Student: The target is a NUDIX domain-containing protein from a Rhodobiaceae bacterium, with this sequence: MADILPFQSRNKGVIAAASVCVFRDDEVLLIKRAKPPFLWSLPGGRIEAGETPEQAAVRELLEETGITAQIVAAGQILNFTAGNGDRYVISNFAARYLSGEARAMSDAADVAWEAEAGFSSYSLTANARGVIAHARSLLAP

The starting minibinder is: VSEEFVEKLFLSFSEKYGDEFMEEFEEEFEDIYDRYDEDGDDISEDEFKKIMFNAMSNFILALEYR

Predicted starting complex, target first:
Amino acid sequence: MADILPFQSRNKGVIAAASVCVFRDDEVLLIKRAKPPFLWSLPGGRIEAGETPEQAAVRELLEETGITAQIVAAGQILNFTAGNGDRYVISNFAARYLSGEARAMSDAADVAWEAEAGFSSYSLTANARGVIAHARSLLAP
Amino acid sequence: VSEEFVEKLFLSFSEKYGDEFMEEFEEEFEDIYDRYDEDGDDISEDEFKKIMFNAMSNFILALEYR
């Protein structure tokens, strides 16, 4: 049998990624895109082979911002198909700040610690507010 | 929806997200418009805007991870 099942023979059409809401007191860590559109969003990136979503979130956080955090809960999962047909599964996590001074590293243009009251000063991606609110609710006492 | 409304919506996205971004999103915007125009559906301006906003939001998220 020379035929190969499309799913098993190719890693096509599915992009698995992780992102993280890191809280320090009432502030969450935001990053600014280095390319258009120049919006603010959450630290994160693609999950590499052999990583759990949690491991990817922590690795990307450190690479992009220099921050170390402890994941305390699994947050929302965003699942959608883009216009080109690729499917995205993005696992978000709620985390508490542990250490580091946030700085824009890797492909980030800027970083900021910001409380919800200050979000109106930021051009955030459309999903960010809801993802952050959900993650914050998971850290309530 | 009217062609005038669709053009105004496109321009509002360009104003908010920049012309450079809209050059990349434009093909998807036009495909969605053509789909609804070609199907003969009389969808409301509000519904078209929701569809387009969702498509734009997903496109931006895809850029984060592609």

All structures and binding effects here are computational predictions, not experimental measurements.

The first trial is E64D/Y65E, in the binder's third helix. Its Glu64 forms a salt bridge with target Arg33, and Tyr65 rests against target Ala17, Gly45, Tyr88 and Ile90. What happens?

Tutor: Predicted affinity falls sharply, and the variant has no reliable placement. Putting a carboxylate in that largely nonpolar pocket is probably costly, though shortening residue 64 may contribute. The starting design remains the template, the best so far.

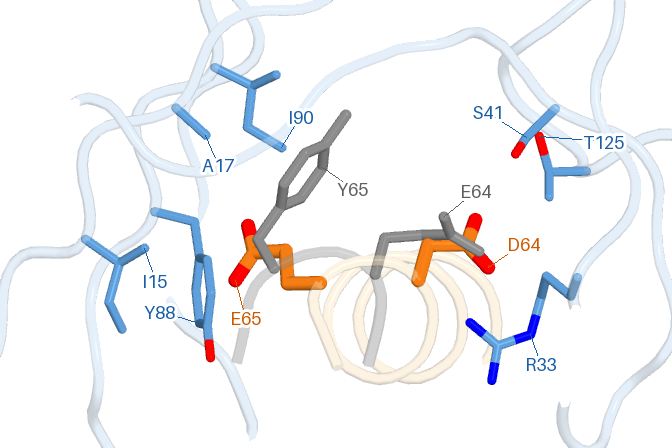
E64D/Y65E laid onto the earlier pose near target Ala17, Arg33, Tyr88 and Ile90, with old side chains gray, new ones orange and target residues blue. Each close-up shows one of several predicted models, with close polar atoms joined by dashes; the text goes by what most predictions agree on, which may be fewer bonds.

Student: What about F29Y, in the second helix? Phe29 makes no lasting contact with the target.

Tutor: Predicted binding is improved, so this becomes the template. Tyr29 lies against target Ala82 and Gly83 and hydrogen-bonds to the Gly83 backbone. The added hydroxyl probably helps settle the ring beside this exposed stretch of main chain.

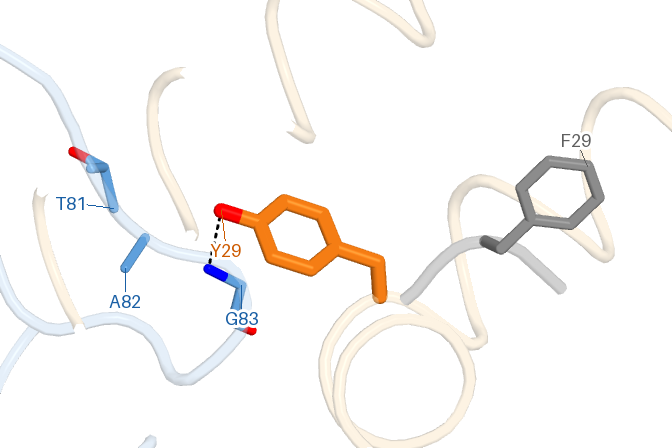
F29Y near target Thr81, Ala82 and Gly83, with the old binder laid onto the new pose.

Student: And N54E? Asn54, in the third helix, doesn't engage the target.

Tutor: It is predicted to be neutral and is not kept. Glu54 finds no partner either, so its charge apparently matters little.

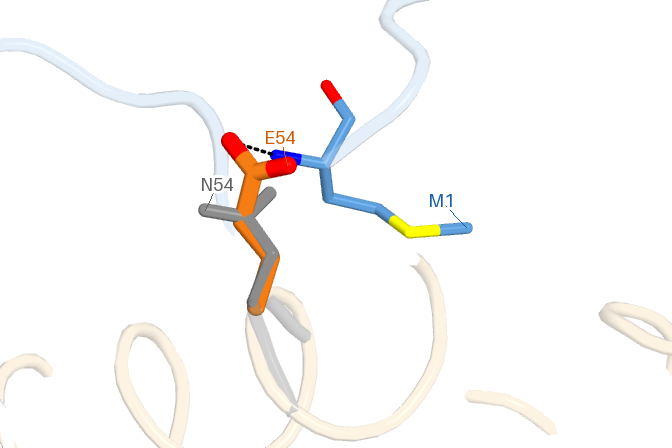
N54E, shown with target Met1.

Student: Next is Y17I/A62M. Tyr17, in the first helix, touches target Pro37 and Leu39, while Ala62, in the third, meets target Phe80 and Tyr88.

Tutor: The pair is predicted to weaken binding and is dropped. Ile17 keeps only Pro37, while Met62 adds Ala82. Binder Lys16, Phe21 and Ile60 gain contacts, but Glu28 loses its hold on target Asn84, and Tyr29 its hydrogen bond. The bulkier methionine may push that loop away, though either mutation could be responsible.

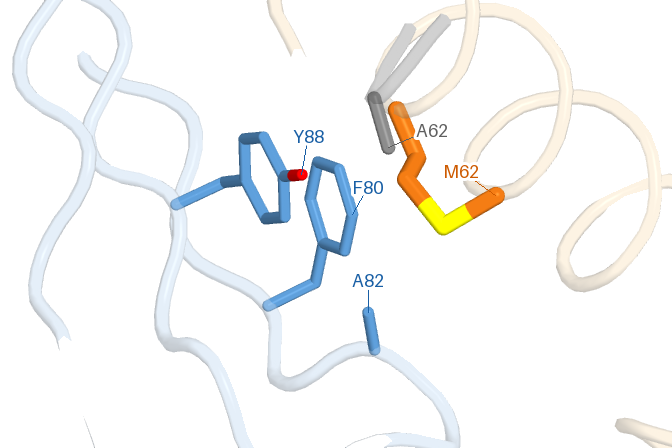
A62M beside target Phe80, Ala82 and Tyr88.

Student: How does E28V/L63M/E64L/R66G fare? In this template, Glu28 hydrogen-bonds to the backbone of target Gly83 and Asn84, and Leu63 grazes target Arg33 and Pro37. Binder Glu64 hydrogen-bonds to target Ser41, and the terminal Arg66 to target Tyr88.

Tutor: It is predicted to be strongly deleterious, with no dependable binding arrangement, so the template stays. Losing the hydrogen-bonding side chains at 28, 64 and 66 together is a plausible cause, but their shares can't be separated.

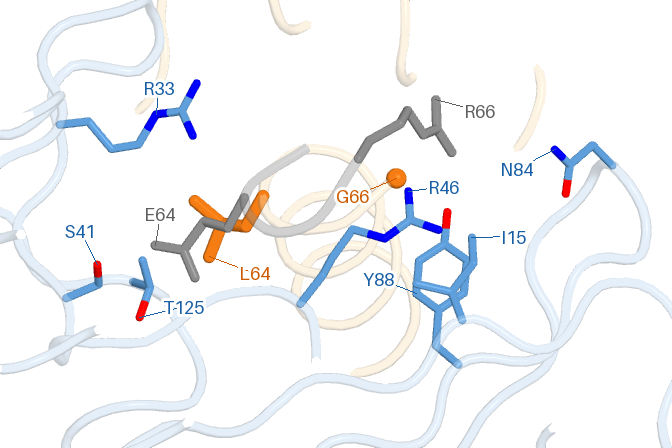
E64L and R66G among target Arg33, Ser41, Arg46 and Tyr88.

Student: What of F21S/E28Q, both in the second helix? Phe21 leans on target Pro37, and Glu28 holds the Gly83–Asn84 loop.

Tutor: Predicted binding is reduced, and neither is kept. Ser21 only brushes Pro36 and Pro37, and Gln28 touches Gly83 without the hydrogen bonds. Binder Ala62 also loses target Phe80, and Arg66 its bond to Tyr88. Either substitution might loosen the fit.

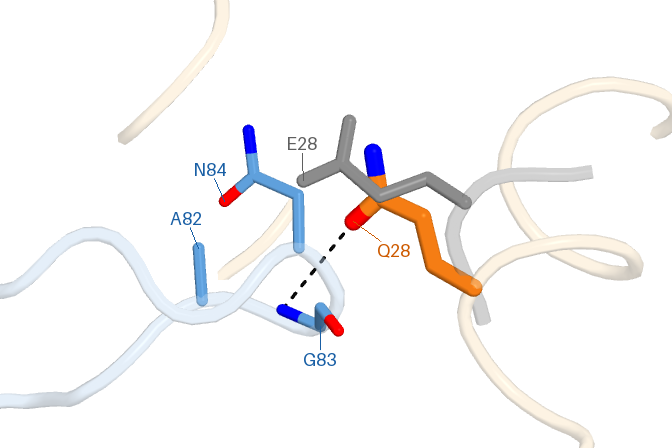
E28Q near target Ala82, Gly83 and Asn84.

Student: Suppose the only mutation is E28R, replacing that same loop-binding glutamate?

Tutor: Predicted affinity drops steeply, and no convincing complex forms, so Glu28 stays. Here the effect belongs to one position. A carboxylate can accept hydrogen bonds from backbone NH groups, whereas arginine is a longer, positively charged donor, which probably suits this loop poorly.

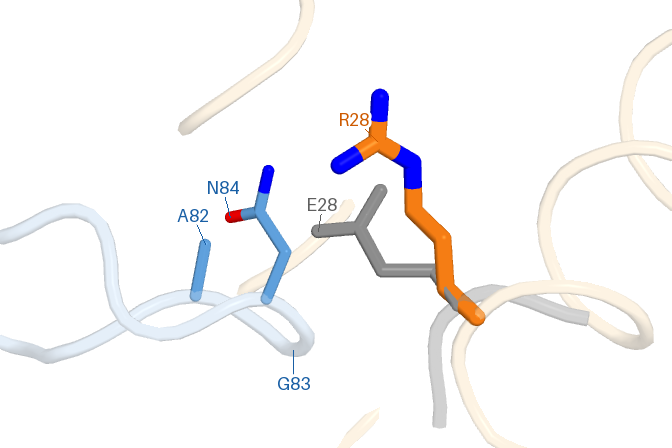
E28R near target Ala82, Gly83 and Asn84.

Student: And E28L/A62S? That alters the Gly83–Asn84 contact along with the alanine against target Phe80 and Tyr88.

Tutor: This is predicted to impair binding severely, leaving the binder's position uncertain, and is discarded. Leucine's side chain cannot hydrogen-bond to the loop, and serine brings a hydroxyl to an aromatic surface. Both could hurt.

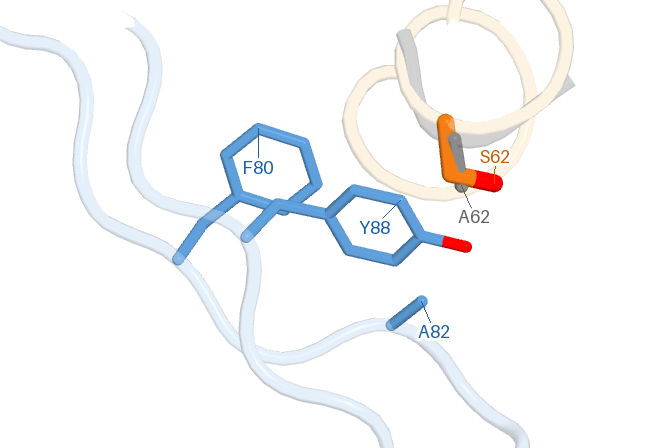
A62S beside target Phe80, Ala82 and Tyr88.

Student: What does A62G/R66L do? Ala62 touches those same aromatic rings, and Arg66 hydrogen-bonds to target Tyr88.

Tutor: Predicted binding is greatly reduced, with no trustworthy model of the complex, and the template stands. Glycine removes a methyl group and tends to destabilize helices, while leucine cannot replace arginine's hydrogen bond. Together they may undo the grip around Tyr88.

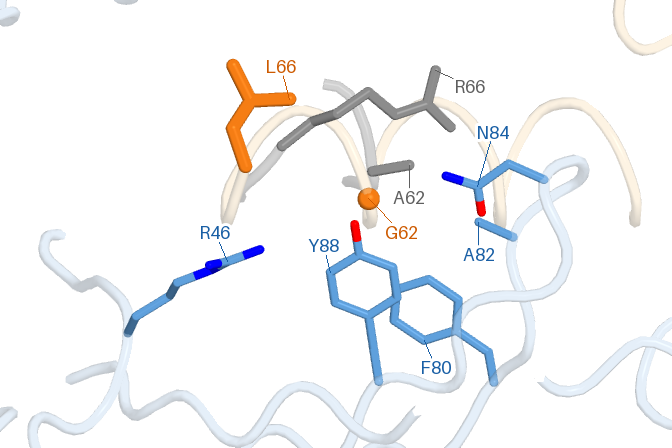
A62G/R66L near target Arg46, Phe80 and Tyr88.

Student: Now Y29S. Tyr29 covers target Ala82 and Gly83 and bonds to the latter's backbone.

Tutor: Predicted affinity falls, so tyrosine stays. Ser29 makes no persistent contact. It has a hydroxyl too, but is presumably too short to reach the loop.

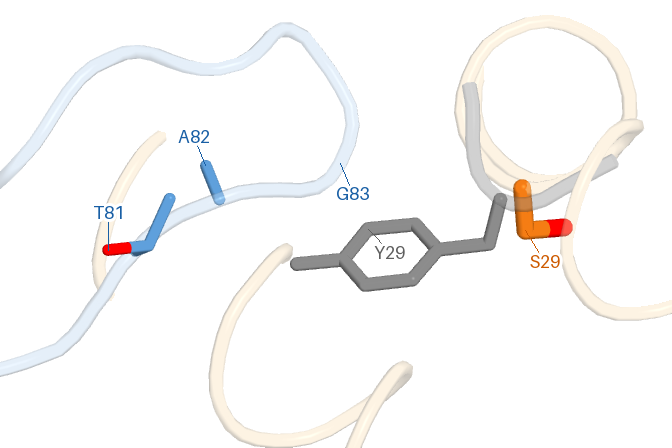
Y29S near target Thr81, Ala82 and Gly83.

Student: What about Y65F? Tyr65 sits among target Ala17, Gly44, Gly45, Tyr88 and Ile90, and its backbone hydrogen-bonds to target Arg46.

Tutor: Predicted binding is unchanged, and the template remains. Phe65 fills the same pocket, although the Arg46 bond is absent. The ring seems to matter more than the hydroxyl.

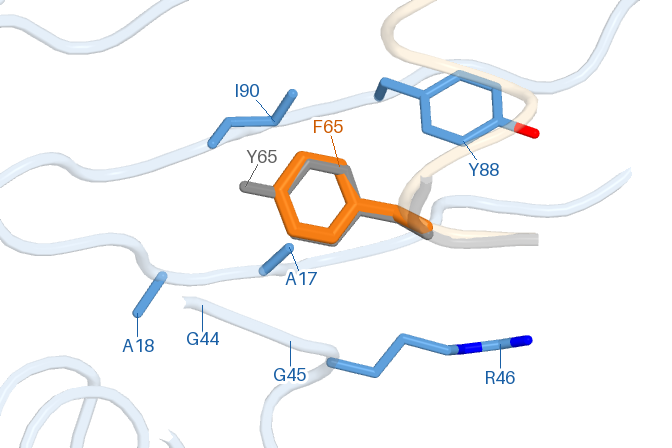
Y65F among target Ala17, Gly44, Gly45, Arg46, Tyr88 and Ile90.

Student: Then L11E/F21T. Leu11, in the first helix, has no regular target contact, and Phe21 touches target Pro37.

Tutor: The pair is predicted to strengthen binding and becomes the template. Glu11 stays off the target, and Thr21 still meets Pro37. Binder Leu61 gains target Leu78 and the Leu63 backbone bonds to target Arg33, while Ile60 loses target Leu39. The binder may seat itself a little differently, but the contacts don't reveal which mutation helps.

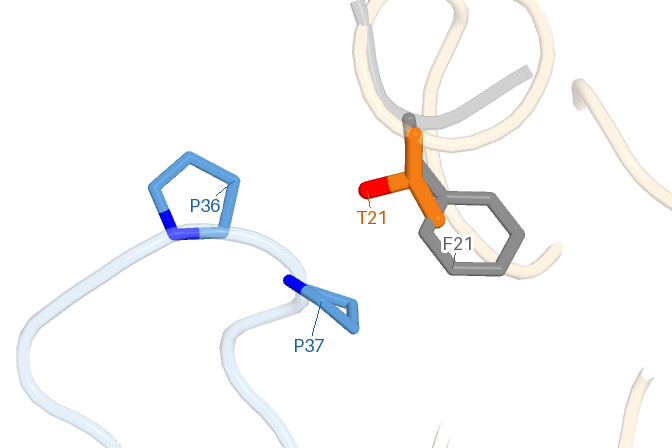
F21T beside target Pro36 and Pro37.

Student: What happens with E64K, reversing the charge of the binder residue that hydrogen-bonds to target Ser41?

Tutor: It is predicted to be neutral and is not adopted. Lys64 bonds to the backbone of target Leu42 instead. Ile60 regains Leu39, but the Leu61–Leu78 contact and Leu63–Arg33 bond disappear. This looks like an even trade, with either charge finding a partner.

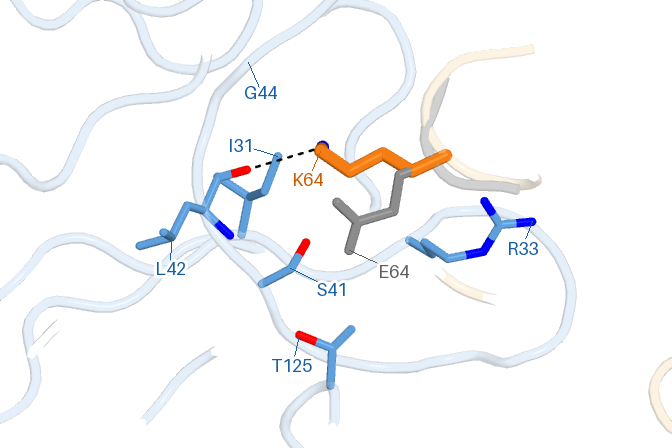
E64K among target Arg33, Ser41, Leu42 and Gly44.

Student: And Y65F on this template? Here Tyr65 touches target Ala17, Gly45, Tyr88 and Ile90, with its backbone bonded to Arg46.

Tutor: Again predicted affinity holds steady, and the template is unaltered. Phe65 loses Tyr88 but retains the rest, including the Arg46 bond, further suggesting that the hydroxyl is dispensable.

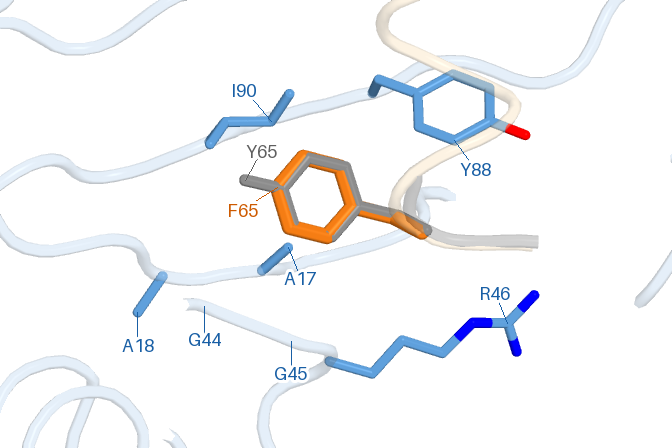
Y65F with target Ala17, Gly45, Arg46, Tyr88 and Ile90.

Student: How about Y29H, swapping the ring that contacts target Ala82 and hydrogen-bonds to Gly83?

Tutor: Predicted binding is essentially unchanged, so Tyr29 is retained. His29 touches Gly83 without the hydrogen bond, which suggests that bond is not essential. A polar ring that reaches the loop may suffice, since neither phenylalanine nor serine held contact there.

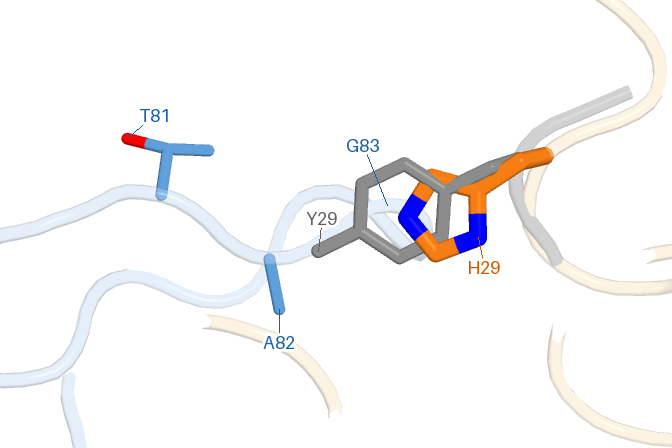
Y29H near target Thr81, Ala82 and Gly83.

Student: Next is D31E/Y33L/E64K/Y65F. Asp31 and Tyr33, in the second helix, don't engage the target. Binder Glu64 bonds to target Ser41, and Tyr65 occupies the pocket by Ala17 and Ile90.

Tutor: The combination is predicted to be beneficial, and all four mutations enter the template. Binder Lys64 bonds to the Leu42 backbone, touches Gly44 and forms a salt bridge with the target's own Glu64. Phe65 fills the pocket, also contacting Gly44, while Glu31 and Leu33 remain off the target. Binder Ile32 gains target Leu5 and Ile60 regains Leu39, though the Leu61–Leu78 and Leu63–Arg33 interactions go.

The salt bridge may help, but E64K and Y65F were each predicted to be neutral alone. The gain could arise from their pairing or indirectly from the second-helix mutations.

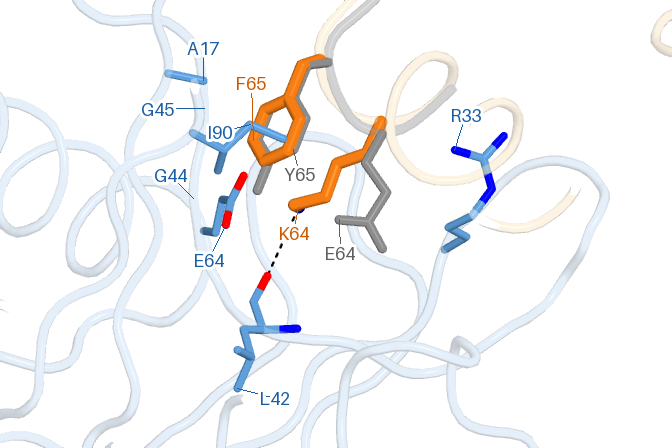
E64K and Y65F among target Ala17, Leu42, Gly44, Gly45, Glu64 and Ile90.

Student: What of Y29D/N58V/F65D/R66K? Tyr29 holds target Ala82 and Gly83, Asn58 touches target Phe80, Phe65 fills its pocket, and Arg66 bonds to target Tyr88.

Tutor: Predicted affinity falls dramatically, with no credible placement, and the template is kept. As in the first trial, a carboxylate replaces the ring at 65, a likely cause. The ring at 29 goes too, however, and no mutation is isolated.

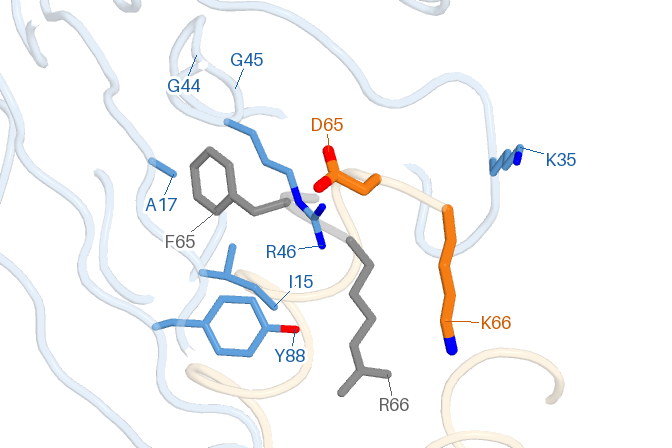
F65D and R66K laid onto the earlier pose near target Ala17, Gly45, Arg46 and Tyr88.

Student: And D37Y/S57N? Asp37, in the second helix, has no stable target contact, and Ser57, in the third, just skims target Ala126 and Asn127.

Tutor: The pair is predicted to be neutral and is not carried forward. Tyr37 stays clear of the target, and Asn57 settles against Ala126 while Ile60 loses Leu39. These small changes at the periphery may cancel.

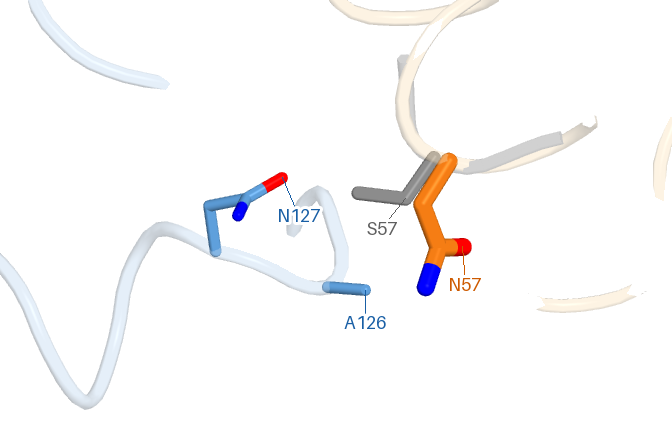
S57N beside target Ala126 and Asn127.

Student: What about E28Q/L63V? Glu28 bonds to the target's Gly83–Asn84 backbone, and Leu63 lightly touches target Arg33 and Pro37.

Tutor: It is predicted to impair binding, so the template stays. Gln28 keeps the loop hydrogen bonds this time, and Val63 makes the same light contacts. Elsewhere, binder Ile32 loses target Leu5, Lys64 loses Gly44, and Arg66 its bond to Tyr88. A neutral amide may hold the loop less firmly, or valine, a poorer helix former, may disturb the binder's tip.

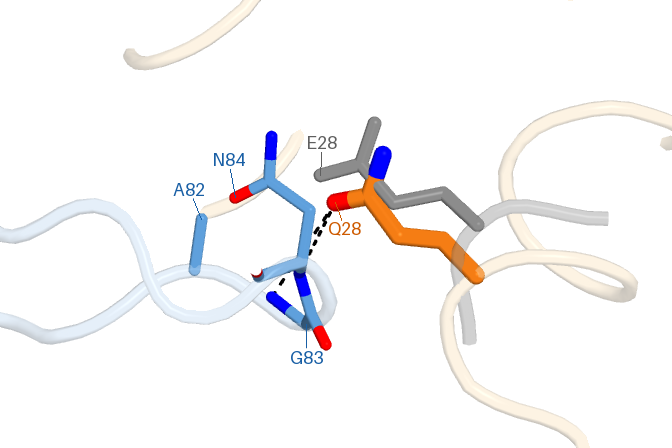
E28Q with target Ala82, Gly83 and Asn84.

Student: Which design is best overall?

Tutor: The template carrying L11E/F21T/F29Y/D31E/Y33L/E64K/Y65F. Its predicted binding is greatly improved over the start, and its interface is modelled with confidence.

Its sequence is: VSEEFVEKLFESFSEKYGDETMEEFEEEYEEILDRYDEDGDDISEDEFKKIMFNAMSNFILALKFR

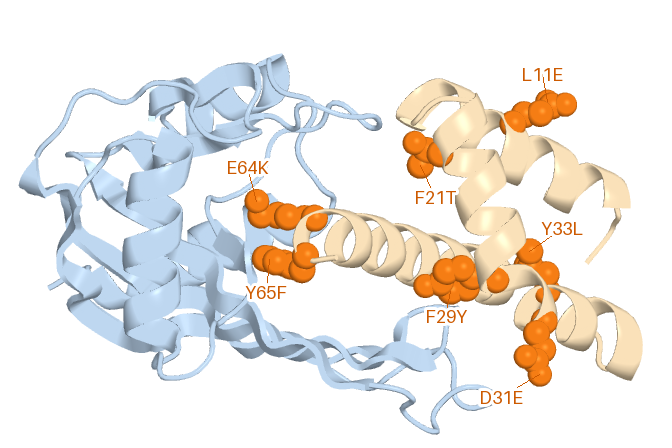
The final complex, with the target pale blue, the binder pale orange and side chains that differ from the start as orange spheres.

Student: So what does this target want from a binder?

Tutor: The predictions favor an aromatic ring at binder position 65, either phenylalanine or tyrosine, in the pocket of target Ala17, Gly44, Gly45, Tyr88 and Ile90. At the target's Gly83–Asn84 loop, they favor glutamate at 28 for backbone hydrogen bonds, with tyrosine or histidine at 29.

Binder Asn58, Leu61 and a small Ala62 cover target Phe80, and Arg66 bonds to Tyr88. Tyr17, Thr21 and Ile60 meet the patch around target Pro37 and Leu39. Position 64 accepts glutamate or lysine, with lysine reaching target Glu64 in the best design.

The predictions argue most directly against arginine at 28 and serine at 29. Acidic residues at 65, nonpolar ones at 28, and replacements for Ala62 or Arg66 also look best avoided, though those appear only alongside other mutations.